# Side-chain substitutions in a minibinder against a Pseudomonadota enzyme

The target is an enzyme from Pseudomonadota, or possibly one domain of it.

Target sequence: MSNRQLCHIVCFGNPLHGDDGFGPAVYQRLAALPLPDNVRVFDAGTPGLAALALFQGCHEVMVVDAVASGGIPGKLSRLSPNVVTAEITLPGHGIGVGYLLKAVAALPDCPRIEIIAAEILGAAPFRPGLSKPVRQAVDDAFVLLEKYAEQVSRQ

Starting binder sequence: PNGFFILPELLKKFSLEELEKGFKKALRQLNESLKKHENDGRYKKLVDFIREEKEIVEYNLKEVERRMQ

The two are predicted to dock like this:
């Protein structure tokens, strides 16, 4: 059929924990679209080795995640995996994507990885709902990812 | 150089209870991935990574449990 490269958009987070619901909110917006047939979007929950399967059988993975690194809440960044894997993983508030991506690098057929990350102040355990800056970040990420999906569809 | 689970740094940010839950979850995930891939030679590099990380997680979990007593 198509010779287009398969792309996975993998959204991490927990919608029950405040701004850690960023990724799931982006997932909900994208899942409502008729995405190109070479692009699939996934709600992966909290990062963990169970997600390794989502990094296989595709050429490219776009990771969507929240970070609490002291930046401006709601600010989006596009990061390479090298930047993320150098950071300390912080269990208790969710093991970060960095640990997972180190394991992904050990896969026999590692895909190309890009990350869209939204800055948050922190997770709010069992307090659902996004702050205003993070709600804006969901809208901004959706626009970027819709454009990204169109670009990948024409490759 | 020792991976992501350096206990003194983690204690600056997390309670012992949070760390216990996190390490137990990590250990379960490491064991599940090991079972899935350990007999497939294509995944040797991943299996080696998992085994090394499992030792670190087990050590840290024992230390957390000791401190909780």
């Amino acid at each position: 059929m198509s010779n287009r490269q398969l792309c996975h958009i993998v959204c991490f987070g927990n919608p029950l924990h405040g701004d850690d619901g960023f990724g799931p909110a982006v997932y909900q917006r994208l899942a409502a679209l008729p995405l190109p047939d070479n692009v699939r979007v996934f709600d992966a929950g909290t990062p963990g080795l169970a997600a390794l399967a989502l990094f296989q059988g595709c050429h490219e993975v776009m990771v969507v995640d929240a970070v609490a690194s002291g930046g401006i809440p709601g600010k989006l960044s596009r990061l390479s995996p090298n930047v993320v894997t150098a950071e300390i993983t912080l269990p208790g508030h969710g093991i970060g994507v960095g640990y997972l991506l180190k394991a992904v690098a050990a896969l026999p057929d590692c895909p190309r990885i890009e990350i869209i990350a939204a800055e948050i102040l922190g997770a709010a355990p069992f307090r659902p709902g996004l702050s205003k800056p993070v709600r804006q970040a969901v809208d901004d990420a959706f626009v970027l990812l819709e454009k990204y999906a169109e670009q990948v569809s024409r490759q | 150089p020792n991976g992501f689970f350096i206990l003194p740094e983690l204690l600056k940010k997390f309670s012992l209870e949070e760390l216990e839950k996190g390490f137990k979850k990590a250990l379960r995930q490491l064991n599940e991935s090991l079972k899935k891939h350990e007999n497939d030679g294509r995944y040797k590099k991943l299996v080696d990574f998992i085994r090394e990380e499992k030792e670190i997680v087990e050590y840290n979990l024992k230390e957390v449990e000791r401190r909780m007593q």

Every structure and binding outcome here is a computed prediction, and none has been measured.

## Round 1: Leu30 to Phe

With Leu30 changed to Phe in the binder's helix 2, the predicted interface is likely better than that of the starting design. Leucine rests against target Leu49, and phenylalanine keeps that contact while also reaching target Tyr99. The larger ring probably helps by bridging these hydrophobic surfaces. This variant becomes the baseline, the best design so far, on which the next substitution is made.

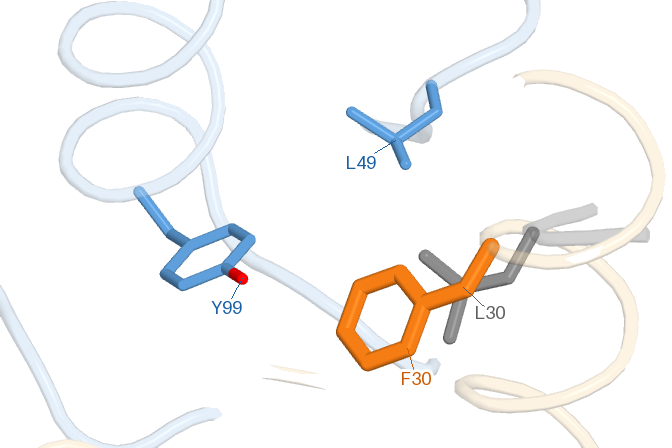
Binder Leu30 to Phe beside target Leu49 and Tyr99, with the old side chain in gray, the new one in orange and target residues in blue. Here and below, any dashes link polar atoms that lie close in one sampled model; a bond that most other predictions lack is treated as absent in the text.

## Round 2: Asn2 to Trp

Once Asn2 to Trp is introduced, the binder is predicted to be neither tighter nor weaker. Neither residue makes a lasting target contact from this loop position, although binder Phe4 now meets target Gly98. A large hydrophobic side chain presumably offers little without a surface to cover. The baseline keeps Asn2.

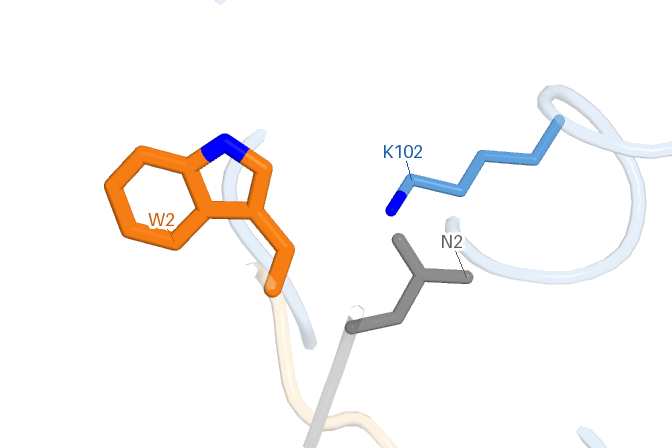
Binder Asn2 to Trp, shown with target Lys102.

## Round 3: Ile50 to Arg

Bearing the Ile50 to Arg substitution, the binder is expected to bind far less strongly. Ile50, in helix 3, only grazes target Leu49, yet with arginine the binder cannot be placed reliably on the target. A long, charged side chain may be hard to accommodate beside this hydrophobic patch. Ile50 stays.

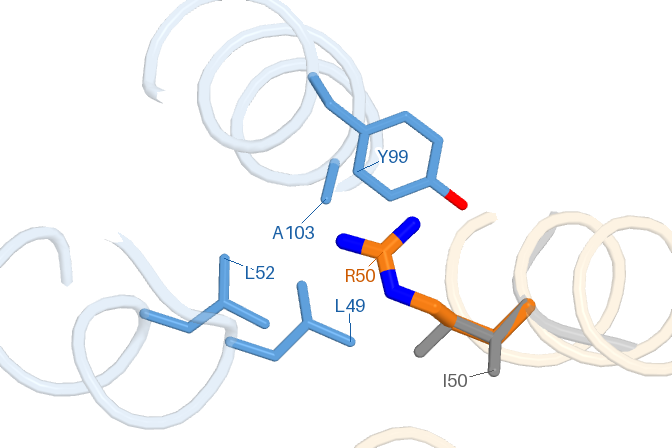
Binder Ile50 to Arg, overlaid on the baseline pose, with target Leu49, Leu52, Tyr99 and Ala103.

## Round 4: Gly22 to Gln

The modelled interface for Gly22 to Gln is likely worse than the baseline's. Glycine, in helix 2, lightly brushes target Pro91, whereas glutamine brushes target Gly94. The binder shifts, and its Gln29 comes against target Gly48. The shift suggests that there is little room for a long side chain next to this target loop. Gly22 is retained.

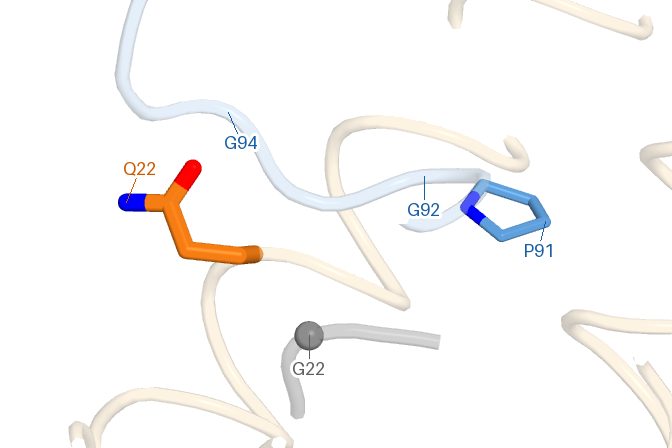
Binder Gly22 to Gln, with target Pro91, Gly92 and Gly94.

## Round 5: Ser33 to Tyr

Changing Ser33 to Tyr makes for a weaker binder in the prediction. Serine, in helix 2, lies against target Leu49, while the tyrosine variant has no dependable binding position. The ring may be too bulky for the space serine occupies, though the uncertain structure cannot confirm this. The baseline is unchanged.

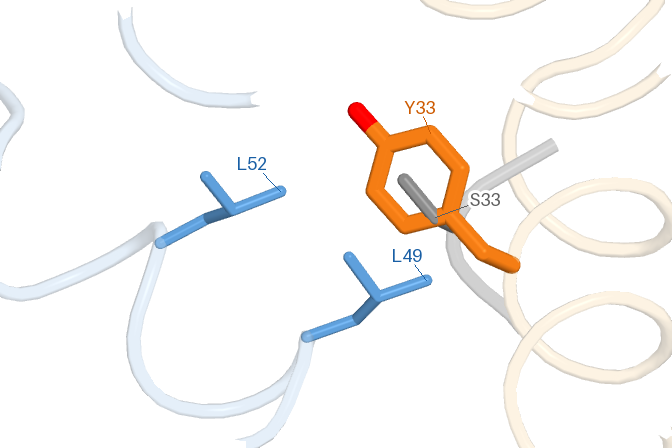
Binder Ser33 to Tyr, with target Leu49 and Leu52.

## Round 6: Ile50 to Val

Carrying Ile50 to Val, the binder is predicted to bind with about the same strength. Valine keeps the marginal contact with target Leu49. Both residues are branched and hydrophobic, so the contrast with arginine suggests that this position tolerates a small trim better than added length and charge. Ile50 remains in the baseline.

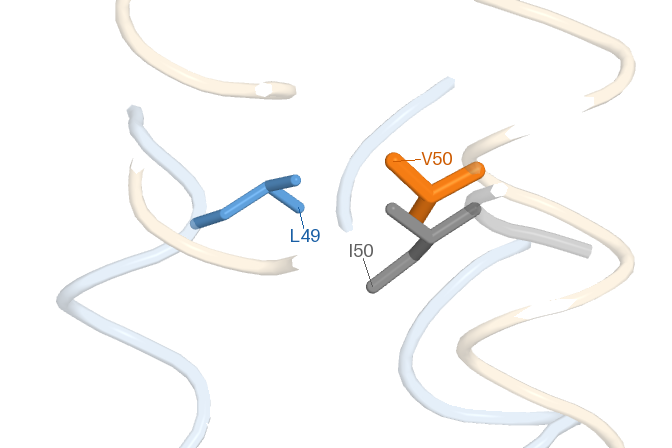
Binder Ile50 to Val, with target Leu49.

## Round 7: Phe14 to Tyr

For Phe14 to Tyr, the computed interface is likely on a par with the baseline's. From a binder loop, phenylalanine touches target Leu90 and Pro91, while tyrosine keeps only Pro91. Neither the added hydroxyl nor the lost contact appears to matter much. The substitution is not carried forward.

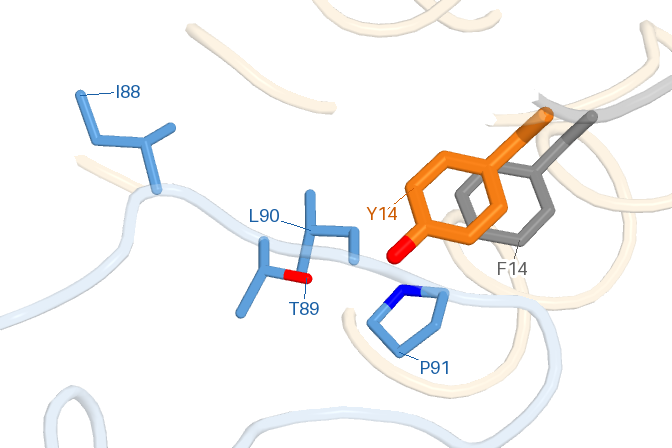
Binder Phe14 to Tyr, with target Ile88, Thr89, Leu90 and Pro91.

## Round 8: Gln29 to Asn

Once Gln29 becomes Asn, predicted binding weakens. Glutamine, in helix 2, sits against target Leu49 and hydrogen bonds to its backbone. Asparagine scarcely reaches that residue, and the binder moves. It has the same amide on a chain shorter by one methylene, so the likely problem is reach. Gln29 stays.

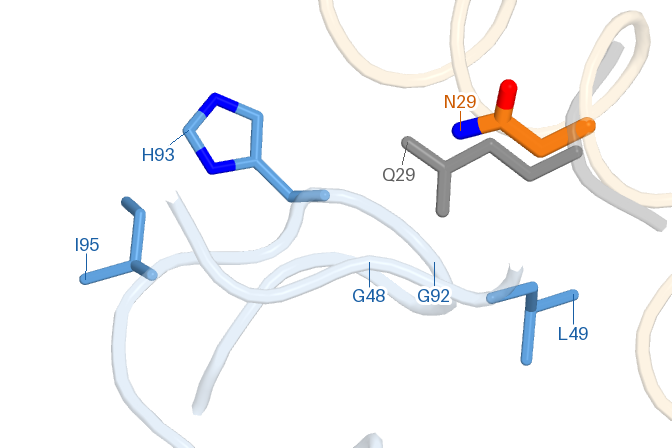
Binder Gln29 to Asn, with target Gly48, Leu49, Gly92, His93 and Ile95.

## Round 9: Gly3 to Ile

With the Gly3 to Ile substitution, the binder's expected binding strength is essentially unchanged. The loop glycine has no consistent partner, whereas isoleucine meets target Ile88. The new hydrophobic contact brings no clear benefit, and the contacts alone do not explain why. The baseline keeps Gly3.

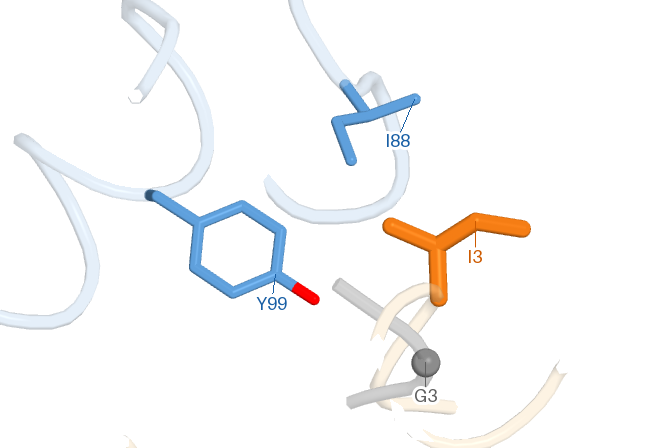
Binder Gly3 to Ile, with target Ile88 and Tyr99.

## Round 10: Phe30 to Tyr

The predicted interface with Phe30 to Tyr is likely poorer than the baseline's. Tyrosine keeps target Leu49 but loses target Tyr99, and the binder repositions, with its Leu10 now against target Leu90. The polar hydroxyl probably fits badly here. Both leucine and tyrosine lack the Tyr99 contact and fare worse than phenylalanine, which supports the bridging explanation. Phe30 is retained.

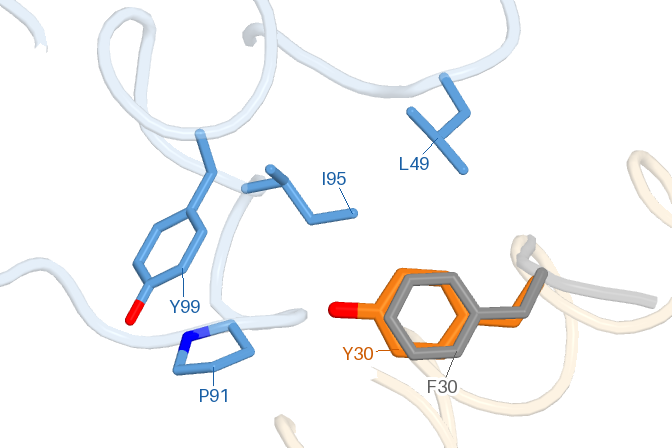
Binder Phe30 to Tyr, with target Leu49, Pro91, Ile95 and Tyr99.

## Round 11: Tyr43 to Ser

Introducing Tyr43 to Ser gives a far weaker binder in the model. This loop tyrosine hydrogen bonds to target Gln56 and lies against target Leu107 and Pro108. With serine, no trustworthy arrangement of the complex emerges. Serine has a hydroxyl, but presumably lacks the surface and reach to replace the ring. Tyr43 stays.

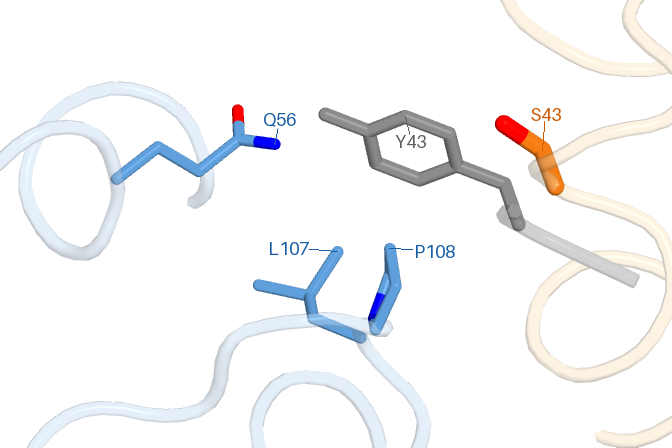
Binder Tyr43 to Ser, with target Gln56, Leu107 and Pro108.

## Round 12: Tyr43 to Phe

Bearing Tyr43 to Phe, the binder is computed to bind about as strongly as the baseline. The hydrogen bond to target Gln56 disappears, but the ring still covers target Leu107 and Pro108. Taken with the serine result, this implies that ring packing matters more than the hydrogen bond. The baseline keeps tyrosine.

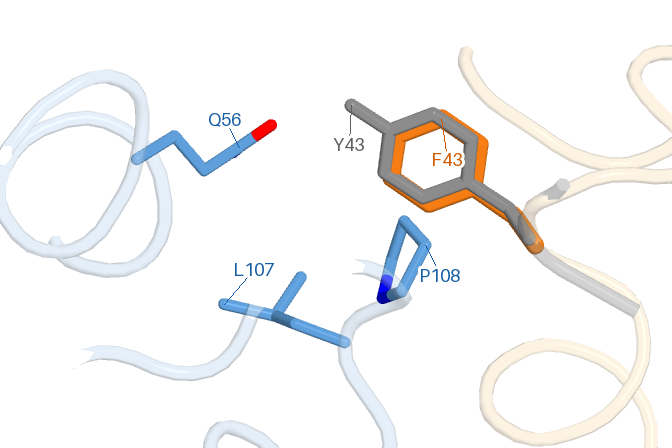
Binder Tyr43 to Phe, with target Gln56, Leu107 and Pro108.

## Round 13: Glu53 to Ser

The modelled interface for Glu53 to Ser is likely far better than the baseline's. At this helix 3 position, both residues touch target Tyr99 and hydrogen bond to it, so the contacts do not explain the gain. One possibility is that serine supplies the bond without crowding a larger, charged group into the interface. Ser53 joins Phe30 in the new baseline.

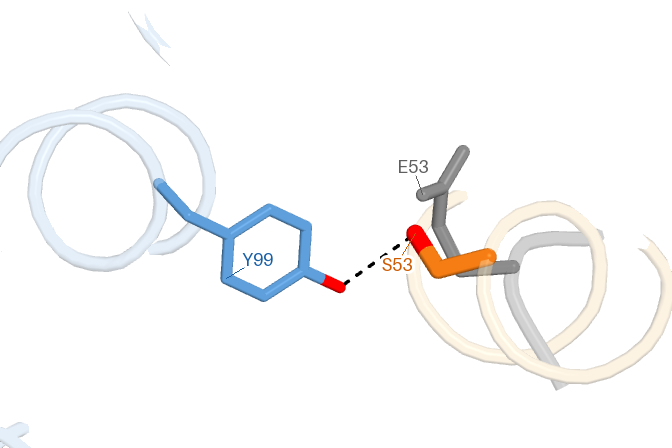
Binder Glu53 to Ser, with target Tyr99.

## Round 14: Leu46 to Pro

Once Leu46 is replaced by Pro, the binder is predicted to be far weaker. Leucine, in helix 3, nestles among target Leu52, Ala103 and Ala106, whereas the proline variant's placement is uncertain. Proline has less hydrophobic reach and no backbone amide hydrogen, so it may both vacate this patch and distort the helix. Leu46 remains.

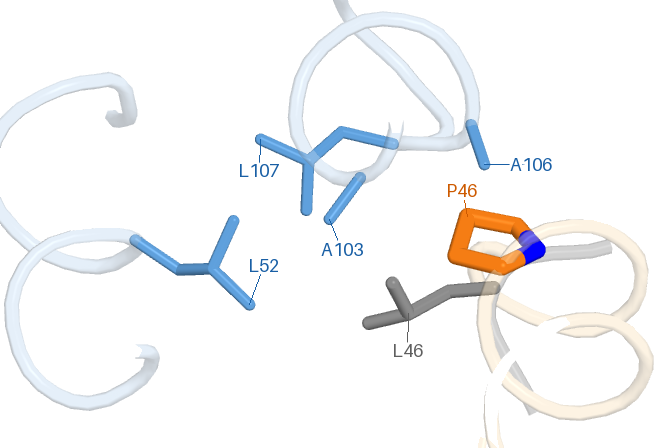
Binder Leu46 to Pro, overlaid on the baseline pose, with target Leu52, Ala103, Ala106 and Leu107.

## Round 15: Lys25 to Glu

Carrying Lys25 to Glu, the binder is expected to bind more strongly. Lysine, in helix 2, hydrogen bonds to the backbone of target Gly92 and touches target His93 and Gly94, while glutamate has no persistent target contact. Binder Ala26 also loses target Gly94. However, binder Gln29 gains target Ile95, and the backbones of binder Leu46 and target Ala106 form a hydrogen bond. The benefit may be indirect, with release of the target loop letting other parts settle. Glu25 enters the baseline.

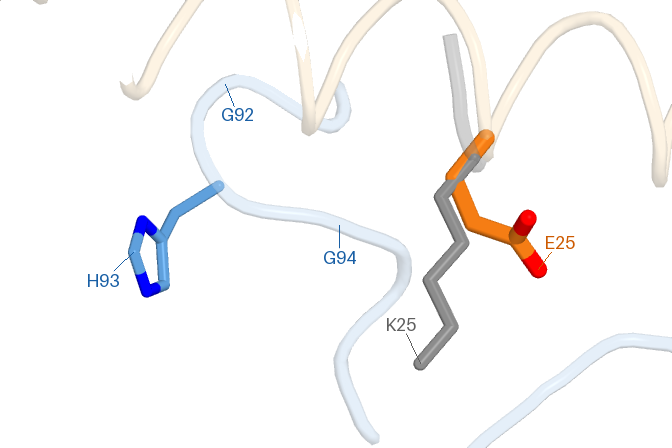
Binder Lys25 to Glu, with target Gly92, His93 and Gly94.

## Round 16: Ser53 to Met

With Ser53 to Met, the computed interface is likely far worse than the baseline's. Methionine still touches target Tyr99 but loses the hydrogen bond. Binder Phe14 and Leu19 gain target Leu90, while binder Gln29 loses target Ile95. Glutamate makes the hydrogen bond and also trails serine by a wide margin, so small size probably matters here. Ser53 stays.

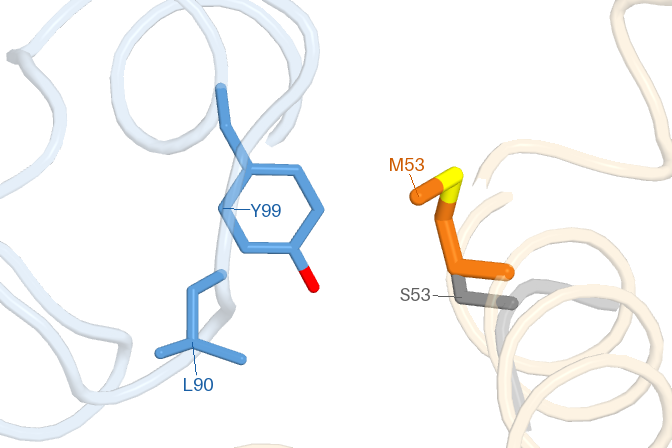
Binder Ser53 to Met, with target Leu90 and Tyr99.

## What this target wants from a binder

The best design is the round 15 baseline, which combines Leu30 to Phe, Glu53 to Ser and Lys25 to Glu. It is predicted to bind far better than the start, and its interface is modelled with confidence.

Final binder sequence: PNGFFILPELLKKFSLEELEKGFKEALRQFNESLKKHENDGRYKKLVDFIRESKEIVEYNLKEVERRMQ

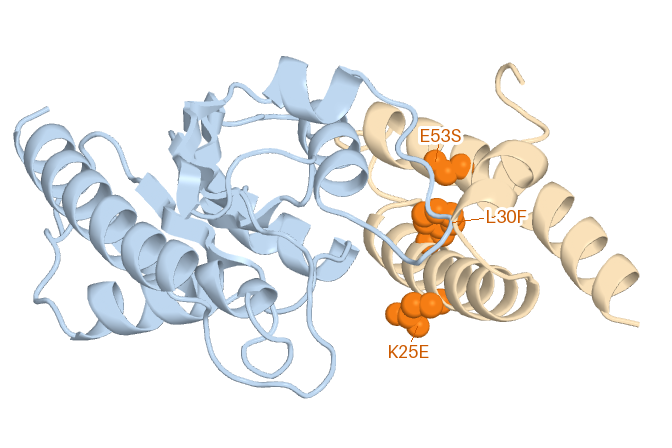
The final complex, with the target in pale blue, the binder in pale orange and the side chains that differ from the start as orange spheres.

The predictions favor hydrophobic coverage of the target's helices. Binder Phe30 spans target Leu49 and Tyr99, along with loop residues Pro91 and Ile95. Binder Leu46 sits among target Leu52, Ala103 and Ala106. Binder Phe49, which is not varied here, covers target Tyr99, Lys102 and Ala103. Binder position 43 suits an aromatic ring, Tyr or Phe, against target Leu107 and Pro108, and binder position 50 accepts Ile or Val.

Among the binder's polar residues, the predictions favor a close match of length: glutamine at 29 to reach the backbone of target Leu49, and a small serine at 53 to hydrogen bond with target Tyr99. At binder position 25 they prefer glutamate to lysine, even though it has no steady partner.

The binder residues to avoid, by these predictions, are above all proline at 46, arginine at 50, serine at 43, and methionine or glutamate at 53. Glutamine at 22, asparagine at 29, leucine or tyrosine at 30, and tyrosine at 33 are also disfavored, while extra hydrophobic bulk at positions 2 and 3 brings no clear predicted gain.